Q: How does a small helical protein hold on to a surface where leucines, alanines and isoleucines lie among polar asparagines and glutamines? It has to cover the greasy parts without stranding groups that need hydrogen bonds. Our target is a Spiroplasma protein containing a Holliday junction DNA helicase RuvB C-terminal domain, and the binder is an 86-residue minibinder.

Target sequence: MQIYPLGLNSLQLAYLALFNNVNLDKSLSIETICQLLNEERKNLEIHYEPWLIHCGCLTKTTKGRKITIIGKEYINNNIILFRK

Starting binder: MSIEERIELLEFIVDLMASLQREAEETDSEDALRFILNFISMLMRVVDRQDEESPEIRELKRRARRRYDTVEREIREKLREIRAQQ

Predicted starting complex, target first:
Amino acid sequence: MQIYPLGLNSLQLAYLALFNNVNLDKSLSIETICQLLNEERKNLEIHYEPWLIHCGCLTKTTKGRKITIIGKEYINNNIILFRK
Amino acid sequence: MSIEERIELLEFIVDLMASLQREAEETDSEDALRFILNFISMLMRVVDRQDEESPEIRELKRRARRRYDTVEREIREKLREIRAQQ
């Protein structure tokens, strides 16, 4: 298993990358996320989302999940890891 | 999932692949390129699972495949160039 900065595994990085073209004010429903990642809702909620929320990268809303500014910066830095 | 929800999912994937194409064009990082390649491959598997229940879904699946093929080709060319310099 490959580990990325902040201790994220590849699924958690892919989770955040779904928000690459999503505005900070917009939520993705948990159903959409499950479909995109091909993962069970329980697996995401129990094993992957708690750390993303703890790190401050993700927040839950009434309409689903929203990336934070910290999460957006994480995507930008880690998809383009070696720009510098 | 309803047909409308599937259309929305496919439209999201096409737009996301376009965004990832721009990211791939702007990086020379082998690790970033490998991530993007694996990520668009994952997205394409979601596309391939959608049944062609309507002309709209069929057209969106075609558009996603064309976008994927383009981005994959561009990434693999960049990866080859990077490795040739090492």
């Amino acid at each position: 298993m490959q580990i990325y900065p902040l201790g994220l595994n590849s699924l958690q990085l892919a989770y955040l990358a779904l928000f690459n073209n999503v505005n900070l004010d917009k939520s993705l429903s948990i159903e959409t996320i499950c479909q995109l990642l091909n993962e069970e809702r329980k697996n995401l909620e129990i094993h992957y989302e708690p750390w993303l929320i703890h790190c401050g990268c993700l927040t839950k809303t009434t309409k689903g999940r929203k990336i934070t500014i910290i999460g957006k910066e994480y995507i930008n830095n880690n998809i383009i890891l070696f720009r510098k | 999932m309803s047909i409308e929800e599937r259309i929305e999912l496919l439209e999201f994937i096409v737009d996301l692949m376009a965004s990832l194409q721009r990211e791939a064009e702007e990086t020379d990082s082998e690790d970033a390129l490998r991530f993007i390649l694996n990520f668009i491959s994952m997205l394409m598997r979601v596309v391939d699972r959608q049944d062609e229940e309507s002309p709209e879904i069929r057209e969106l699946k075609r558009r996603a495949r064309r976008r994927y093929d383009t981005v994959e080709r561009e990434i693999r060319e960049k990866l080859r160039e990077i490795r040739a310099q090492q």

A: The structures and binding outcomes here are all computed predictions, with nothing measured. The binder lays two helices against the target. Each step mutates the template, meaning the best design so far, and is compared with it.

Q: The first step is Glu23Ser/Thr27Ser. What do these residues touch, and what happens?

A: Glu23, in helix 1, rests against target Ile79 and Ile80, while loop residue Thr27 grazes Ile80. The variant is a better predicted binder and becomes the template. Ser23 only brushes target Asn20, and Ser27 brushes Ile80 and Phe82. With no firm contact gained, the benefit may come from removing a charge beside hydrophobic side chains.

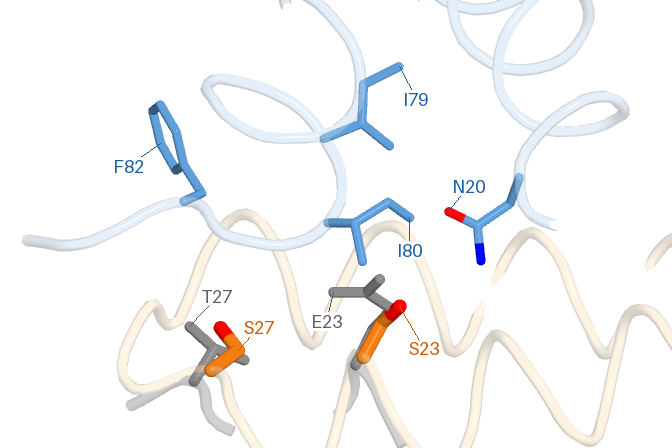
Glu23Ser/Thr27Ser near target Asn20, Ile79, Ile80 and Phe82, with old side chains gray, new ones orange and target residues blue. Throughout, dashed lines are the polar contacts of just the one model drawn; some don't hold up in repeat predictions, and the text doesn't count them.

Q: What about Met1Ile/Leu16Val/Glu26Leu/Phe39Met?

A: Met1 lies on target Gln35, Leu16 meets target Leu18 and Asn21, and Glu26 skims target Arg83. Phe39, in helix 2, covers target Ala14, Ala17 and Leu18. The modelled interface deteriorates sharply, leaving no reliable pose. Alanines offer a shallow surface that a flat ring may cover better than flexible methionine, though the other mutations could share the blame.

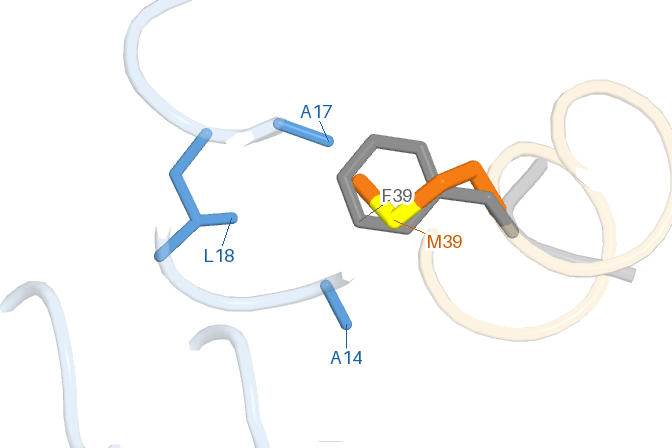
Phe39Met, overlaid on the template's pose, beside target Ala14, Ala17 and Leu18.

Q: And Asp15Glu/Ala32Glu/Phe35Met?

A: Asp15 grazes target Asn21. In helix 2, Ala32 sits against target Phe82, and Phe35 spans target Leu13, Ala14, Ala17 and Ile79. This is a much poorer predicted binder, with no dependable placement. Losing the ring and putting a carboxylate beside a hydrophobic patch are both plausible costs.

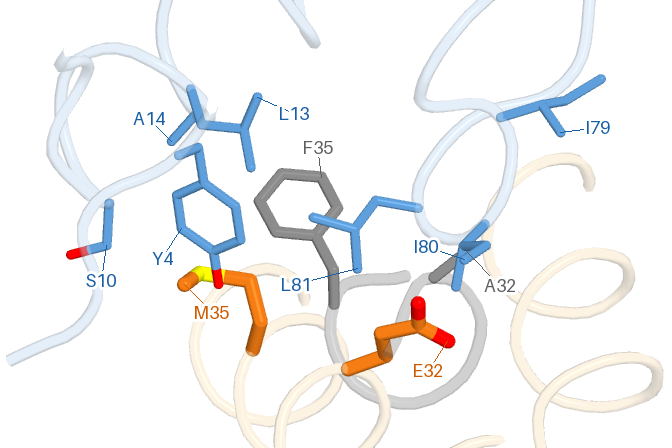
Phe35Met and Ala32Glu near target Leu13, Ala14, Ile79 and Ile80.

Q: How does Phe39Ile/Met42Phe/Arg49Glu fare?

A: Along helix 2, Phe39 covers its alanine-rich patch, Met42 meets target Leu37, and Arg49 lightly touches target Gln35 and Asn38. The variant is predicted to bind far worse, and its position is uncertain. Moving a ring one turn along the helix probably cannot replace the original fit, and the charge reversal may add to the loss.

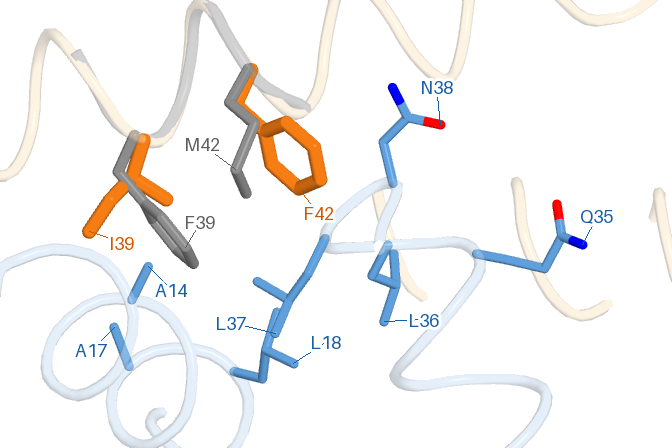
Phe39Ile and Met42Phe, overlaid on the template's pose, near target Ala14, Ala17, Leu18 and Leu37.

Q: Next is Phe12Arg/Asp31Phe/Val46Met/Arg49Ser.

A: Phe12, in helix 1, nestles among target Val22, Leu28 and Leu36. Asp31 has no lasting partner, Val46 meets target Leu36, and Arg49 skims target Gln35 and Asn38. The modelled interface deteriorates badly, and no convincing complex forms. A charged arginine in that hydrophobic cluster is the likeliest cause.

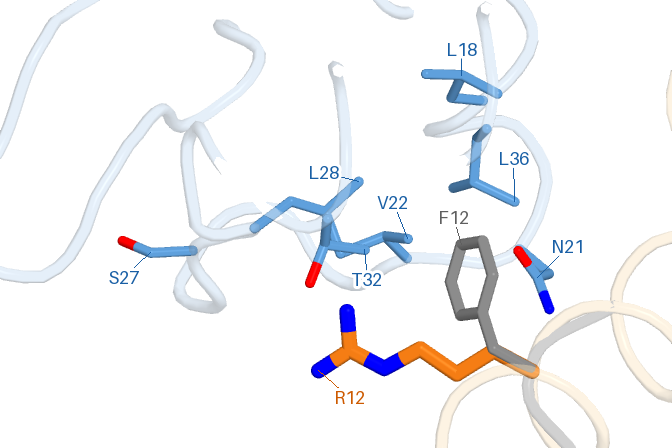
Phe12Arg, overlaid on the template's pose, among target Val22, Leu28 and Leu36.

Q: What does Leu20Phe/Ala32Lys/Phe39Ala do?

A: Binder Leu20 just reaches target Asn20, Ala32 adjoins target Phe82, and Phe39 lies over target Ala14, Ala17 and Leu18. The result is a far poorer predicted binder without a trustworthy pose. Alanine at 39 would leave a gap, while lysine brings bulk and charge to a close approach.

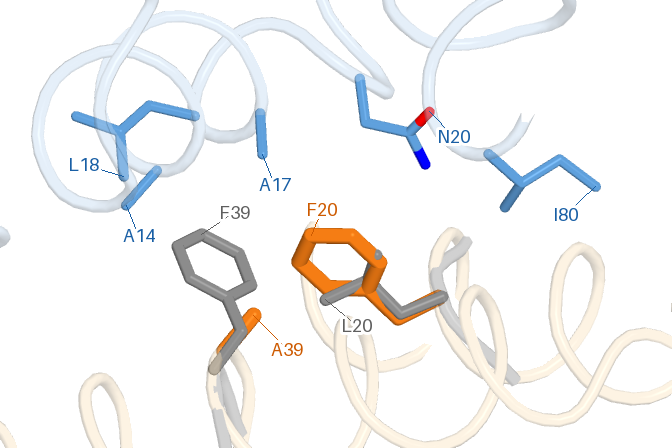
Phe39Ala and Leu20Phe near target Ala14, Ala17, Leu18 and Asn20.

Q: And Ile13Glu/Glu26Met/Asp28Glu?

A: Binder Ile13 leans on target Leu36. Glu26 grazes target Arg83, with which loop residue Asp28 forms a salt bridge. This variant is predicted to bind much worse and has no settled position. Glutamate at 28 keeps the charge, so suspicion falls more on the new carboxylate at 13, facing a leucine.

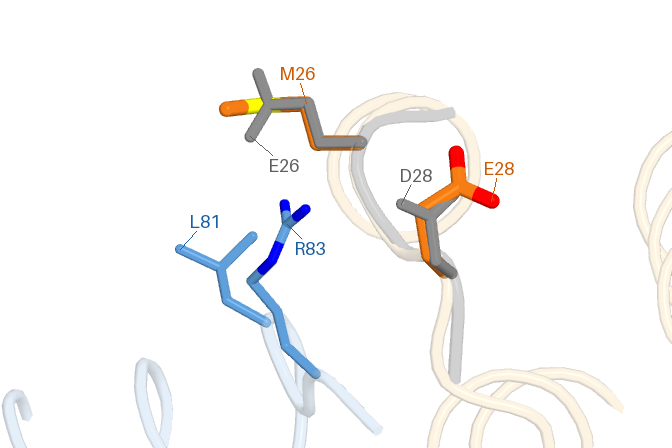
Glu26Met and Asp28Glu, overlaid on the template's pose, near target Leu81 and Arg83.

Q: What comes of Ile13Val/Ser19Tyr/Ser29Ala/Phe39Tyr?

A: Ile13 touches target Leu36, and Ser19 hydrogen-bonds to target Asn20 while resting on Asn21. Ser29 has no regular partner, and Phe39 covers its usual patch. The modelled interface deteriorates severely, with no credible pose. Tyrosine at 39 keeps the ring but might bury an unpaired hydroxyl, and at 19 it may be too large.

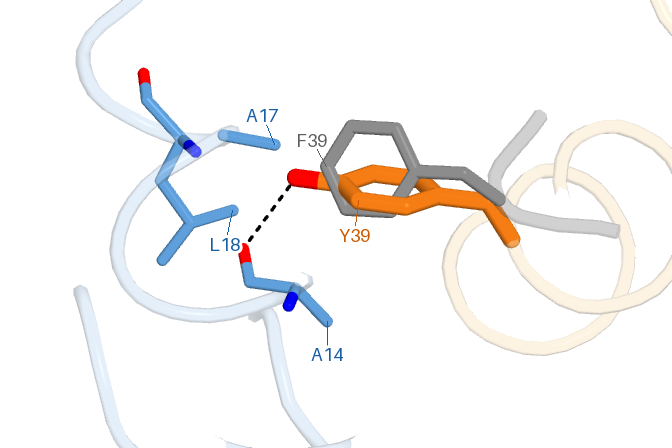
Phe39Tyr beside target Ala14, Ala17 and Leu18.

Q: What about Phe12Pro/Ser23Asp?

A: Phe12 fills the space by target Val22, Leu28 and Leu36, and Ser23 brushes target Asn20. The pair gives a much poorer predicted binder that cannot be placed reliably. Proline removes the ring and probably distorts helix 1, while aspartate brings negative charge back to 23.

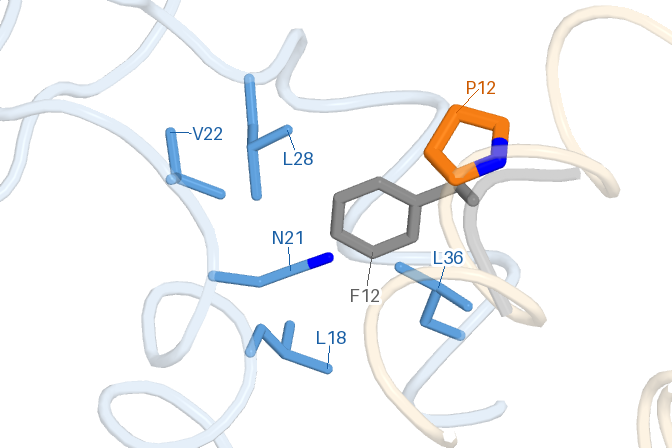
Phe12Pro, overlaid on the template's pose, near target Val22, Leu28 and Leu36.

Q: And Ile13Val/Leu20Glu/Glu26Ser/Phe39Ile?

A: Ile13 meets target Leu36, Leu20 and Glu26 skim target Asn20 and Arg83 respectively, and Phe39 lies on target Ala14, Ala17 and Leu18. It is predicted to bind far worse, with the docking unresolved. Branched isoleucine may lack the ring's reach, and glutamate at 20 could disturb the binder's own packing.

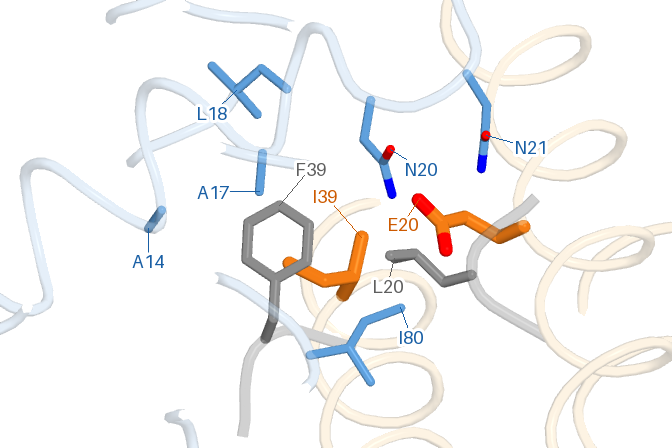
Phe39Ile and Leu20Glu near target Ala14, Ala17, Leu18 and Asn20.

Q: How does Leu20Gln/Asp31Trp turn out?

A: Leu20 has only its glancing contact with target Asn20, and Asp31, in helix 2, has no consistent one. The modelled interface deteriorates greatly. Gln20 still grazes target Asn20, and Trp31 gains contact with target Tyr4 and Asn78, so the contacts do not explain the loss. Leu20 may matter for holding the binder's helices together.

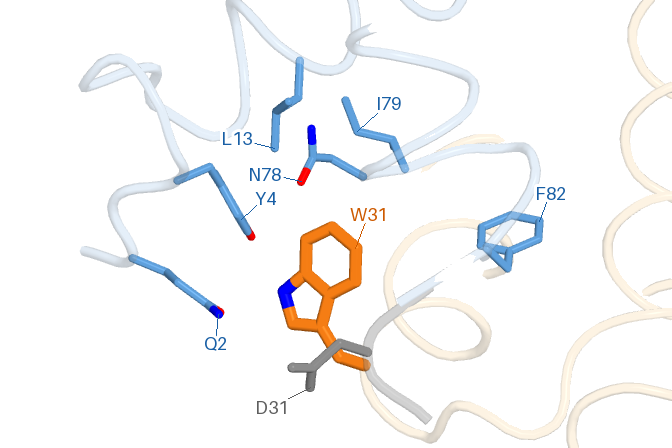
Asp31Trp near target Tyr4, Asn78 and Phe82.

Q: Next comes Ile13His/Ser19Asn/Asp28Asn/Met42Ile.

A: Ile13 and Met42 rest on target Leu36 and Leu37 respectively. Ser19 hydrogen-bonds to target Asn20, and Asp28 pairs with target Arg83. This is a far poorer predicted binder, lacking a clear pose. It alters hydrophobic packing and a hydrogen bond while removing the salt bridge's negative charge, so no single cause stands out.

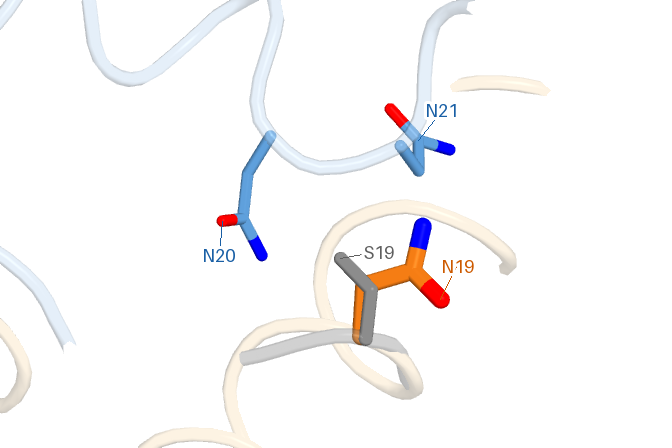
Ser19Asn, overlaid on the template's pose, beside target Asn20 and Asn21.

Q: What of Leu16Ile/Phe35Ile?

A: Leu16 lies against target Leu18 and Asn21, and Phe35 bridges target Leu13, Ala14, Ala17 and Ile79. The variant is predicted to bind much worse, and no firm arrangement emerges. Both positions stay hydrophobic, which suggests that shape matters too: isoleucine branches near the backbone and fills space differently.

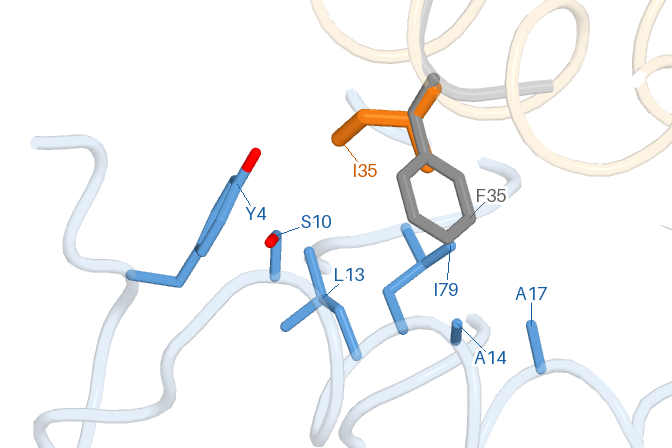
Phe35Ile, overlaid on the template's pose, near target Leu13, Ala14, Ala17 and Ile79.

Q: And Leu16His/Ser29Ala/Asp31Asn/Phe39Asn?

A: Leu16 and Phe39 both touch target Leu18, with Phe39 also covering Ala14 and Ala17. Ser29 and Asp31 have no stable partners. The modelled interface deteriorates steeply, leaving the pose in doubt. Polar groups at 16 and 39 would probably give up water with little in return.

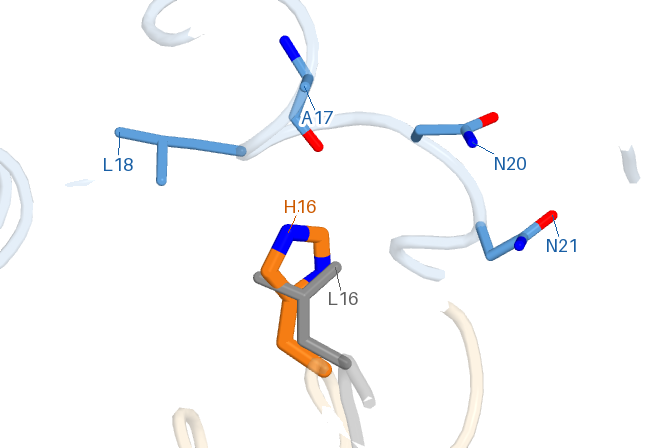
Leu16His near target Ala17, Leu18, Asn20 and Asn21.

Q: What happens with Ile3Glu/Glu5Arg/Asp31Arg/Val46Phe?

A: Binder Ile3, Glu5 and Asp31 make no lasting target contact, and Val46 meets target Leu36. The modelled interface improves, and this becomes the template. Arg31 lies against target Tyr4 and Phe82 and hydrogen-bonds to the backbone of target Ile3. Arg5 hydrogen-bonds to target Thr32, Phe46 covers target Gln35 and Leu36, and Glu3 stays unengaged. Arginine may suit 31 because it can both lie along rings and donate hydrogen bonds, but its contribution is not isolated.

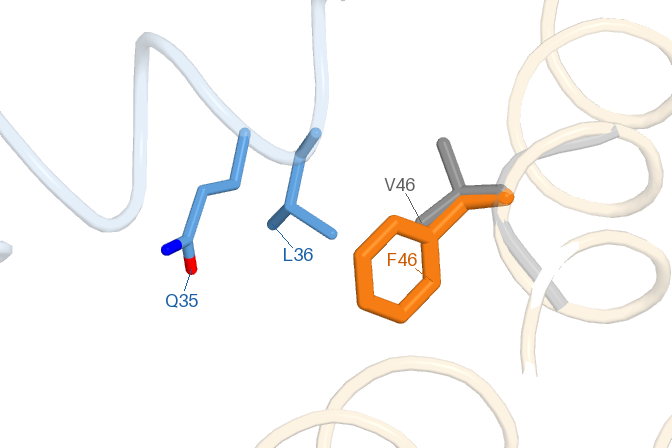
Val46Phe beside target Gln35 and Leu36.

Q: And Arg5Glu/Ser23Asn/Phe46Ala on that template?

A: Arg5 has its bond to target Thr32, Ser23 now rests on target Ile80, and Phe46 covers target Gln35 and Leu36. The variant is predicted to bind better and is carried forward. Asn23 keeps the Ile80 contact and hydrogen-bonds to target Asn20. Glu5 loses its partner and Ala46 only grazes the target, while Arg49 gains a hydrogen bond to the backbone of target Gln35. Evidently Arg5 and Phe46 are dispensable here, and a neutral amide may suit the mixed surroundings of 23.

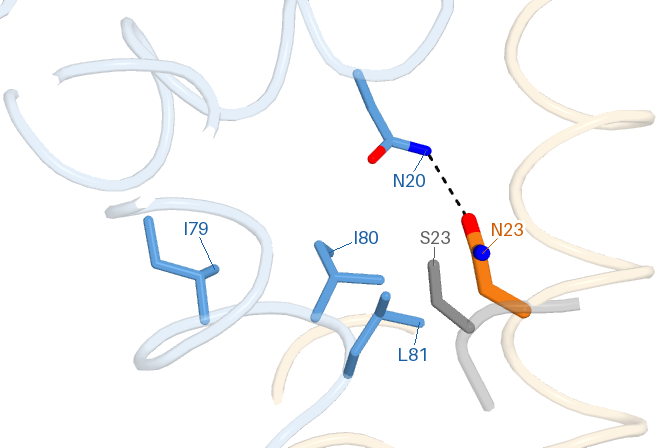
Ser23Asn near target Asn20, Ile79 and Ile80.

Q: What does Phe12His/Asn23Asp/Phe39Leu give?

A: Phe12 sits among target Val22, Leu28 and Leu36, Asn23 links target Asn20 and Ile80, and Phe39 covers target Ala14, Ala17 and Leu18. It is a poorer predicted binder. His12 hydrogen-bonds to the backbone of target Leu18 but, of its old partners, keeps only Leu28. Asp23 retains the hydrogen bond without the Ile80 contact, Leu39 reaches only Ala17, and Arg31 loses its backbone bond. The new hydrogen bond apparently cannot repay the lost packing.

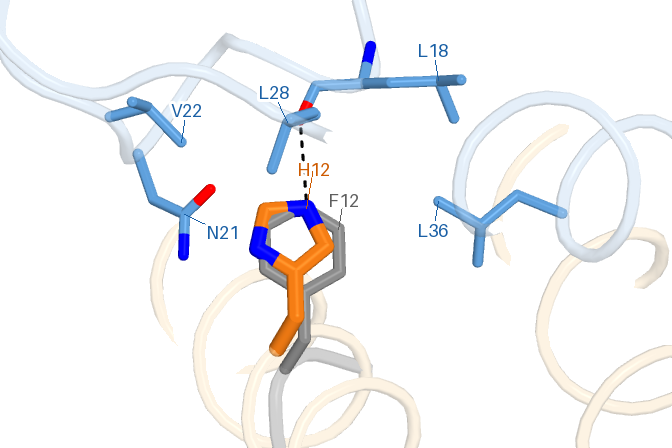
Phe12His near target Leu18, Val22, Leu28 and Leu36.

Q: And Ala32Leu/Gln50Ser?

A: Ala32 fits against target Ile80 and Phe82, and loop residue Gln50 skims target Gln35. The variant is predicted to bind far worse. Leu32 meets target Ile79 instead, Ser50 has no steady partner, and Arg31 loses its hold on target Ile3 and Tyr4. The larger side chain probably wedges this end of helix 2 out of place.

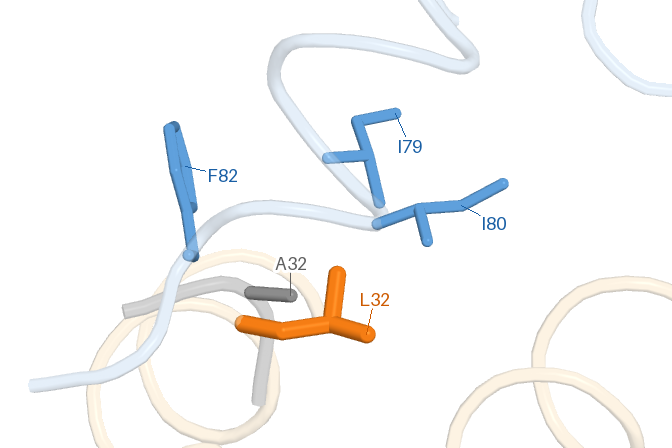
Ala32Leu near target Ile79, Ile80 and Phe82.

Q: Which design is best overall?

A: The template produced by Arg5Glu/Ser23Asn/Phe46Ala is a far better predicted binder than the start, with a confidently modelled interface. Its net mutations are Ile3Glu/Glu23Asn/Thr27Ser/Asp31Arg/Val46Ala.

Final binder: MSEEERIELLEFIVDLMASLQRNAEESDSERALRFILNFISMLMRAVDRQDEESPEIRELKRRARRRYDTVEREIREKLREIRAQQ

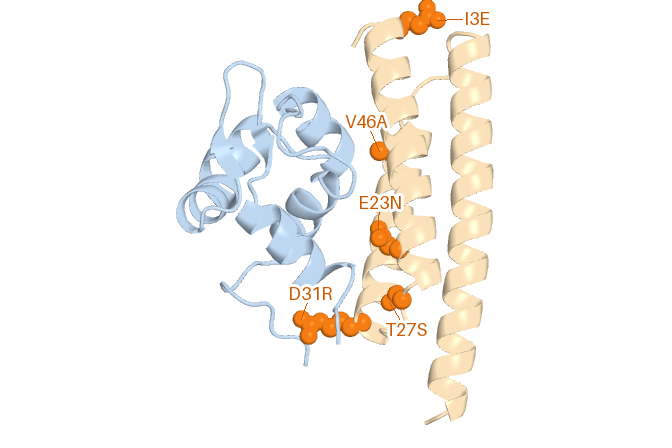
The final complex, with the target pale blue, the binder pale orange and side chains that differ from the start as orange spheres.

Q: What does this target want from a binder?

A: The predictions favor a hydrophobic core of three phenylalanines: Phe12 against target Val22, Leu28 and Leu36, Phe35 across target Leu13, Ala17, Ile79 and Ile80, and Phe39 over target Ala14, Ala17 and Leu18. Ile13, Leu16 and Met42 support it, and a small Ala32 fits beside target Ile80 and Phe82. At the rim they favor neutral Ser19 and Asn23 bonding to target Asn20, with Arg31 and Arg49 reaching the target's backbone. Position 46 can be small.

They argue against replacing the rings, even with other hydrophobic residues, and against charge at 12 or 13, acid at 23, bulk at 32 or losing Leu20. Since every step combines mutations, these preferences remain inferences about individual positions.